# Editing a minibinder against a CdiI immunity protein domain

The target is a CdiI immunity protein domain-containing protein, or possibly one domain of it.

Target sequence: MSLELPPEGEPVGFRPSDLPHHATDPGVEAFFRYALSHEFVRDLPEYRADTRRVGPVFGRHLREAFEYLLRERPCDVIDWSRLTRVAFEDEARLYDYLRGVFDHLFGDRPEPPVPPDPEAPPPDWVDLLWS

Starting minibinder: MSPEEQEYIRIRSAYYLEKVFNLVMEKKAKEAHEAYEEFKKEVPIPPNLEFVVILKERFLKRVEEDQ

All structures and binding effects here are computed rather than measured, so they may be mistaken.

## Helices 1 and 3 against the target's aromatic residues

The first edit is Phe21Ile, in helix 1 of the binder, where the phenylalanine rests against the target's Tyr34 and Phe40. Predicted binding is weaker than for the starting design, which remains the parent for the next edits. No reliable placement emerges for the variant. Isoleucine is also hydrophobic, but it is shorter and branched, and probably cannot replace a flat ring between two aromatic neighbors.

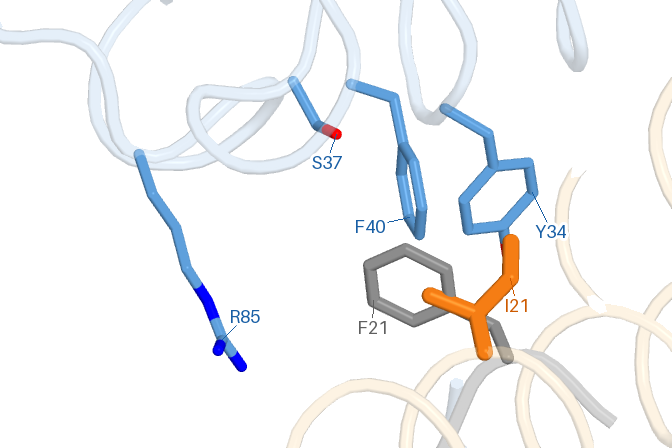
Phe21Ile near the target's Tyr34 and Phe40, with the old side chain in gray, the new one in orange and target residues in blue. Only one of the repeated predictions is pictured each time, with dashes for its possible hydrogen bonds; a bond that most other predictions lack is treated as absent in the text.

The next variant combines Leu17Asp, Phe21His and Phe51Asp. In helix 1, Leu17 touches the target's Ala30 and Tyr34, next to Phe21. In helix 3, Phe51 sits among the target's Phe31, Tyr47, Asp50, Val54 and Phe58. The variant underperforms in silico, and its position on the target is uncertain. Burying a carboxylate among hydrophobic residues and near the target's Asp50 is plausibly costly, though any of the three edits could contribute.

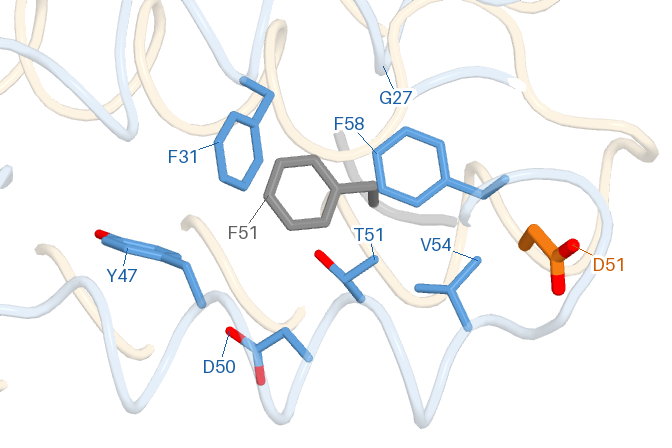
Phe51Asp, with the variant laid onto the earlier design's pose, among target residues including Phe31, Tyr47, Asp50 and Phe58.

Glu50Phe changes a helix 3 residue that leans on the target's Val54. Predicted binding is about the same, so the parent stays. The ring touches the same valine, while the binder's Val52 loses contact with the target's Pro26. Extra hydrophobic bulk seems to offer little here.

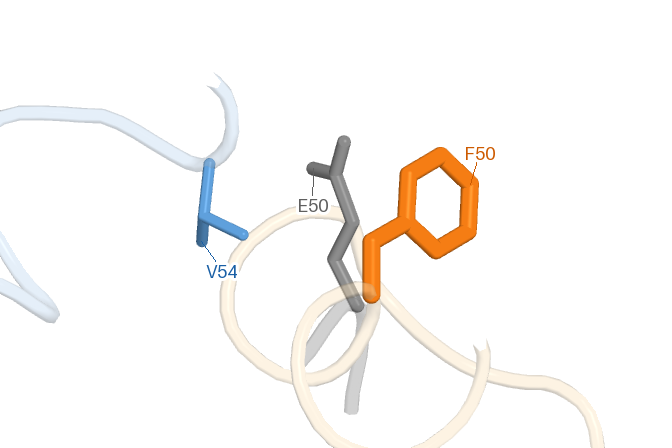
Glu50Phe beside the target's Val54.

## The loop before helix 3

Pro44Lys replaces a binder loop residue that makes no lasting contact with the target. The modelled interaction is essentially unchanged, and the edit is not kept. The lysine finds no partner either, which may explain the indifference.

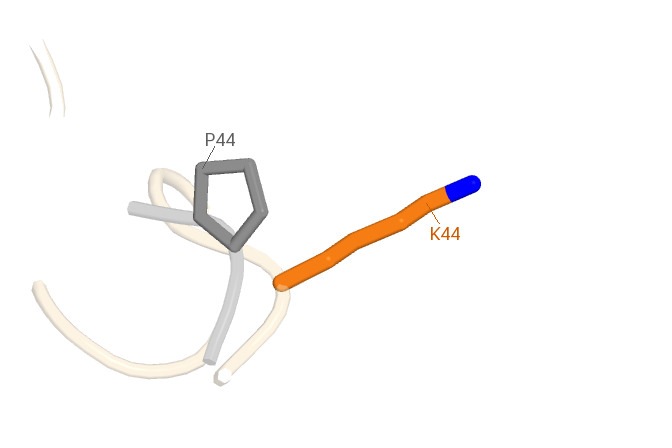
Pro44Lys, with no target residue close enough to be drawn.

## The acidic patch and the surface around Tyr34

Glu18Tyr, Arg58Tyr and Arg62Asn come together. Glu18, in helix 1, hydrogen-bonds to the target's Tyr34. In helix 3, Arg58 forms salt bridges with the target's Glu46 and Asp50. Arg62 does so with the target's Glu39 and Asp43, and also hydrogen-bonds to the backbone of Glu39. This variant is expected to be a weaker binder, and its docking is unresolved. Removing two positive charges from opposite an acidic surface could be responsible, as could disturbing the bond to Tyr34.

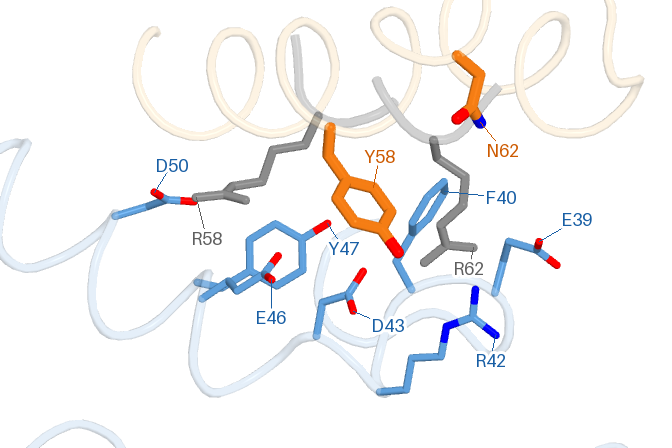
Arg58Tyr and Arg62Asn, with the variant laid onto the earlier design's pose, near the target's Glu39, Asp43, Glu46 and Asp50.

Another variant makes three edits along helix 3: Glu50Leu, Leu55Met and Phe59Lys. Glu50 meets the target's Val54, Leu55 nestles against its Ala30, Ala35 and Tyr47, and Phe59 lies against its Tyr34 and Phe40. The modelled interaction gets weaker, leaving no trustworthy arrangement to inspect. Since position 50 already tolerates phenylalanine, suspicion falls on the other two edits, especially the exchange of a ring for a charge.

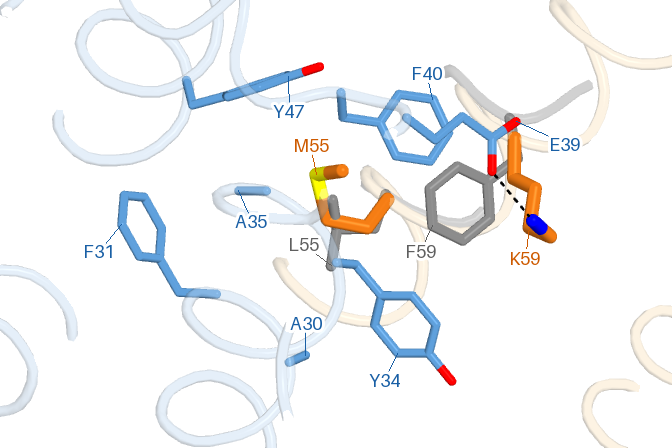
Leu55Met and Phe59Lys near the target's Ala30, Tyr34, Ala35, Phe40 and Tyr47.

## Helix 1 near the target's Ala30 and Pro26

Leu17Gly removes the binder side chain that touches the target's Ala30 and Tyr34. Predicted binding holds roughly steady, and the parent is retained. Glycine only grazes Tyr34, so the leucine's contacts appear dispensable, although that does not show that a charge would be tolerated.

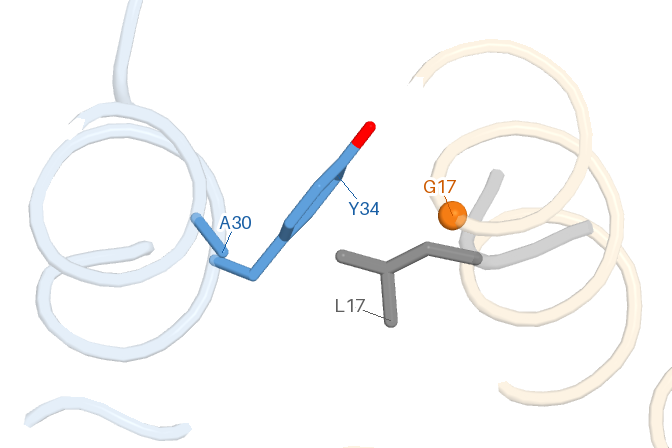
Leu17Gly beside the target's Ala30 and Tyr34.

One turn earlier in the helix, Ser13Thr alters a residue with no persistent target contact. The edit is predicted to strengthen binding, and this variant becomes the parent. Threonine reaches the target's Pro26, and the binder's Glu18 gains a backbone hydrogen bond with the target's Tyr34. The added methyl group likely fills a small gap beside the proline ring.

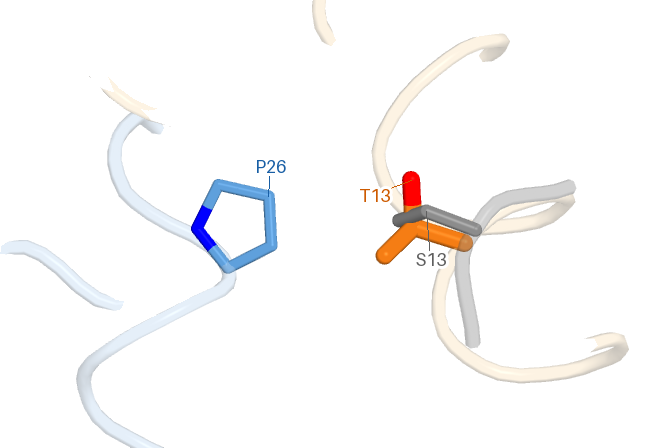
Ser13Thr next to the target's Pro26.

## The binder's loop and helix 2

Pro46Lys returns to the binder's loop, at another proline that stays clear of the target. Predicted binding is stronger, and the edit is carried forward. The lysine makes no steady contact, so contacts do not explain the gain. Long-range attraction to the acidic target is possible, but Pro44Lys adds the same charge without benefit, so the local loop shape may matter.

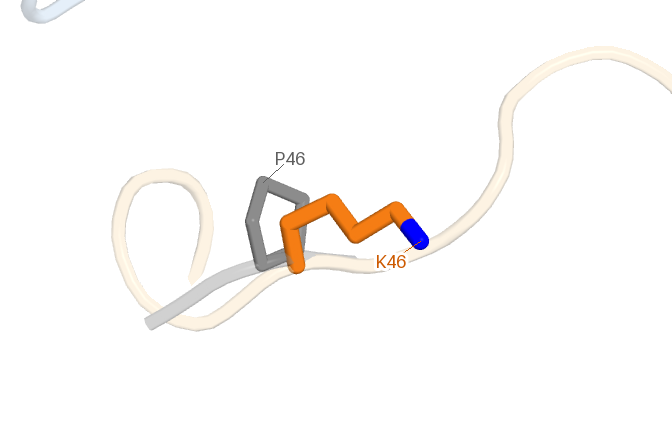
Pro46Lys, with no target residue near enough to appear.

Glu37Lys reverses a charge in helix 2, where the glutamate has no regular partner on the target. The variant outperforms its parent in silico and takes its place. Lys37 also stays out of contact, and the only new feature is a seemingly unfavorable approach of the binder's Asp66 to the target's Glu39. A less negative binder may simply suit this acidic surface.

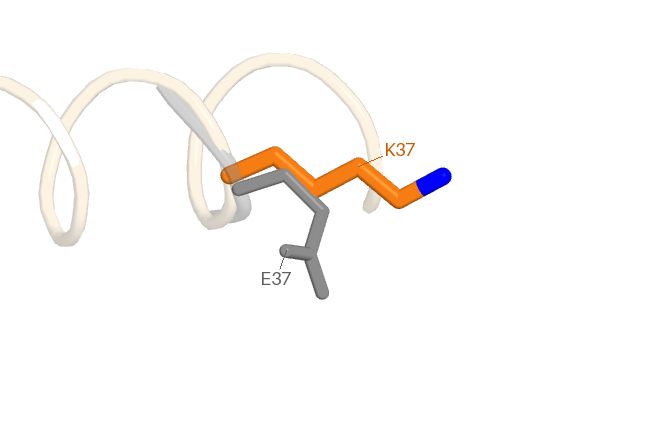
Glu37Lys, with no target residue within drawing range.

## Contacts with the target's Tyr34 and Asp50

Gln6Leu, Glu18Val and Ile54Gly make up the next variant. In helix 1, Gln6 brushes the target's Ala23 and Thr24, and Glu18 holds its hydrogen bonds with Tyr34. In helix 3, Ile54 rests on the target's Asp50. Predicted binding is far weaker, with no dependable docked structure, so the parent stands. Valine cannot make side-chain hydrogen bonds, and glycine both removes packing and tends to loosen a helix. Either could contribute, and the leucine cannot be excluded.

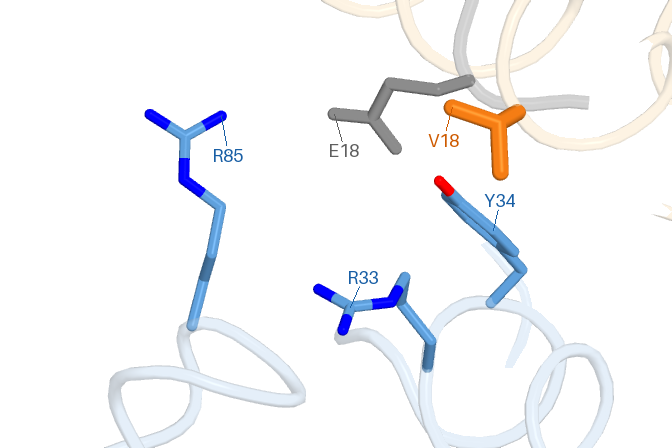
Glu18Val near the target's Arg33, Tyr34 and Arg85.

Ile54Val, Lys56Phe and Arg58Lys all fall in helix 3. Ile54 touches the target's Asp50, and Lys56 has no stable contact. Arg58 bridges to the target's Glu46 and Asp50 while lying against its Glu46 and Tyr47. The modelled interaction gets much stronger, and all three edits enter the parent.

Val54 still meets Asp50, Lys58 keeps both salt bridges and the Tyr47 contact, and Phe56 stays off the target. Elsewhere, the binder's Met25 gains the target's Phe40, Phe51 loses the target's Tyr47 and Val54, and Leu55 loses Tyr47. Smaller side chains at 54 and 58 may let the helix settle differently, but no single edit can be credited.

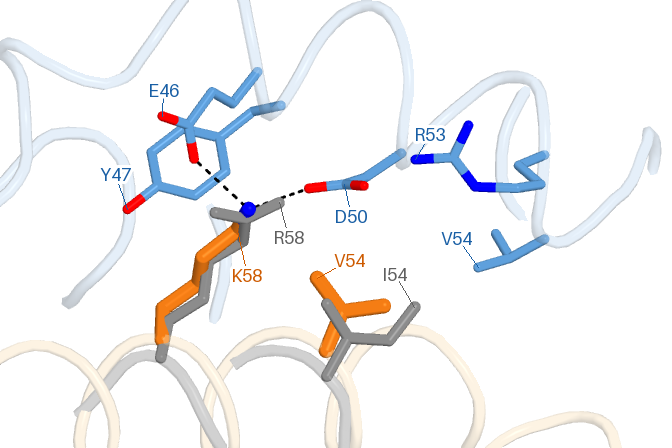
Arg58Lys and Ile54Val facing the target's Glu46, Tyr47, Asp50, Arg53 and Val54.

## Along helix 3, from the target's Pro26 to its Glu39

Leu49Ile swaps a binder residue touching the target's Pro26 for its isomer. The variant performs about like the parent in silico and is set aside. Isoleucine keeps the contact, suggesting that either hydrophobic shape serves.

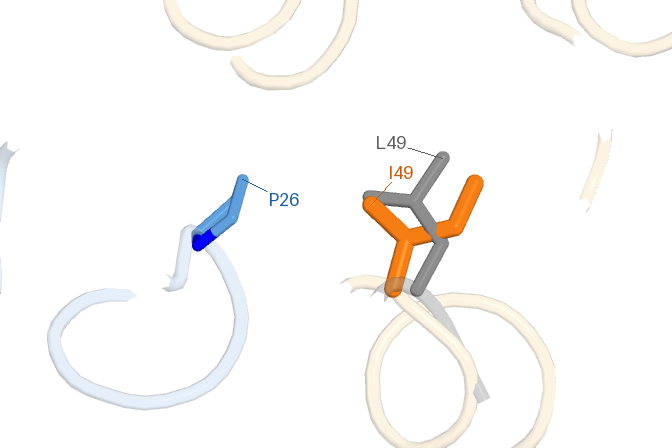
Leu49Ile beside the target's Pro26.

Phe59Arg replaces the binder ring that lies against the target's Tyr34 and Phe40. It is predicted to weaken binding and is not adopted. Arginine keeps Phe40 and adds a salt bridge to the target's Asp43 and a hydrogen bond to its Tyr47, but gives up Tyr34. Among other shifts, the binder's Arg62 loses Phe40 and its bond to the Glu39 backbone. The new polar contacts apparently cannot repay the lost aromatic packing, which also fits the earlier variant containing Phe59Lys.

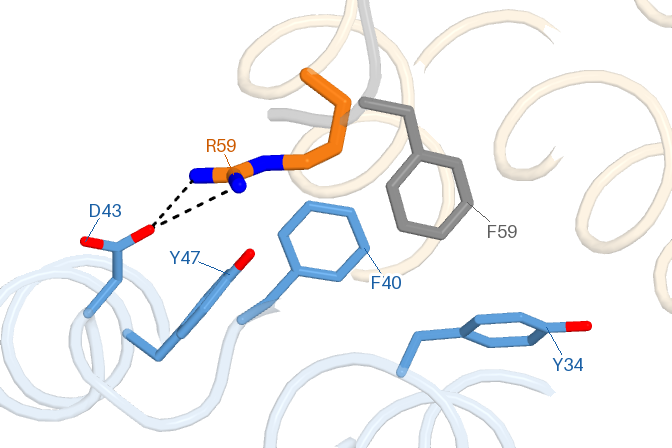
Phe59Arg among the target's Tyr34, Phe40, Asp43 and Tyr47.

Lys58Ile removes the binder charge paired with the target's Glu46 and Asp50, on a side chain that also touches Tyr47. Predicted binding scarcely moves, and the lysine stays. Isoleucine contacts the target's Phe40 and Tyr47, while the binder's Leu55 loses the target's Ala35. Hydrophobic contact may offset the missing salt bridges, or those bridges may be worth little when exposed to water.

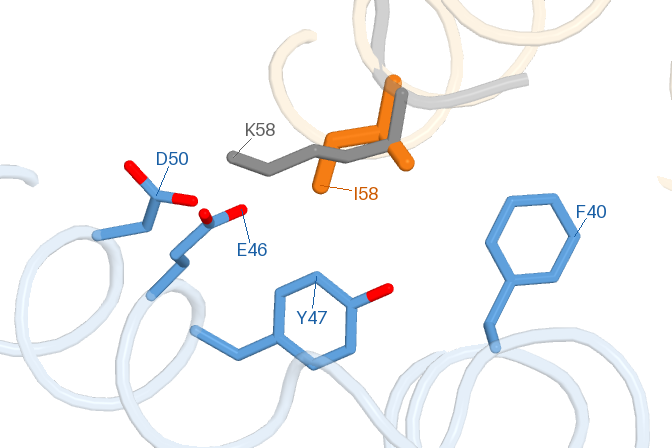
Lys58Ile near the target's Phe40, Glu46, Tyr47 and Asp50.

Arg62Lys changes a binder residue that touches the target's Phe40, bonds to its Glu39 backbone and pairs with its Asp43, close to the like-charged Arg42. The modelled interaction stays about level, so the arginine remains. Lysine keeps Phe40 and forms a salt bridge with Glu39 instead, and the binder's Glu18 gains one with the target's Arg85. Either positive side chain seems able to find an acidic partner.

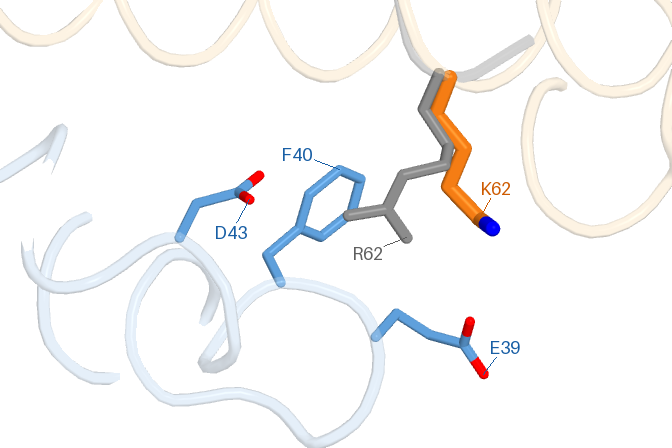
Arg62Lys near the target's Glu39, Phe40 and Asp43.

## What the target wants from a binder

The best design carries Ser13Thr, Glu37Lys, Pro46Lys, Ile54Val, Lys56Phe and Arg58Lys. It is expected to be a much stronger binder than the starting design, and its interface is predicted with confidence.

Final sequence: MSPEEQEYIRIRTAYYLEKVFNLVMEKKAKEAHEAYKEFKKEVPIKPNLEFVVVLFEKFLKRVEEDQ

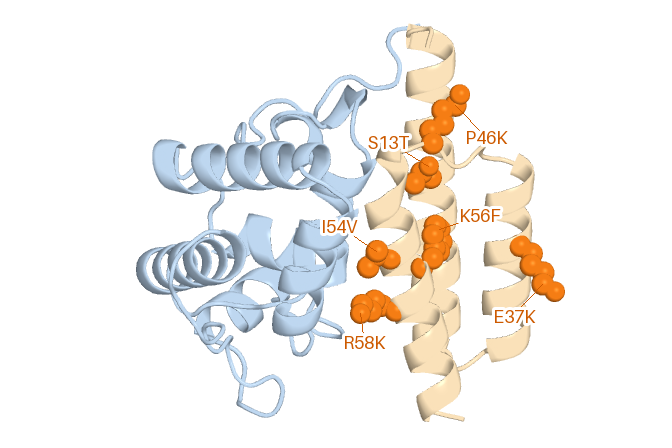
The final complex, with the target in pale blue, the binder in pale orange and side chains that differ from the start as orange spheres.

Above all, the predictions favor aromatic rings at binder positions 21 and 59, against the target's Tyr34 and Phe40. Phe51 and Leu55 extend this hydrophobic core toward the target's Phe31, Phe58, Ala30 and Ala35, though neither is edited alone. The target's Pro26 suits threonine at binder position 13 and leucine or isoleucine at 49. The binder's Glu18 looks worth keeping for its bonds to Tyr34, but that evidence also comes only from combined edits.

The acidic patch is more accommodating, accepting lysine or isoleucine at binder position 58 and arginine or lysine at 62. Position 17 tolerates glycine, and 50 tolerates phenylalanine. Away from the interface, the predictions favor lysine at 37 and 46 but are indifferent to it at 44. They argue against trading the ring at 21 for a smaller aliphatic side chain or putting charge into the hydrophobic core, even when that creates a salt bridge.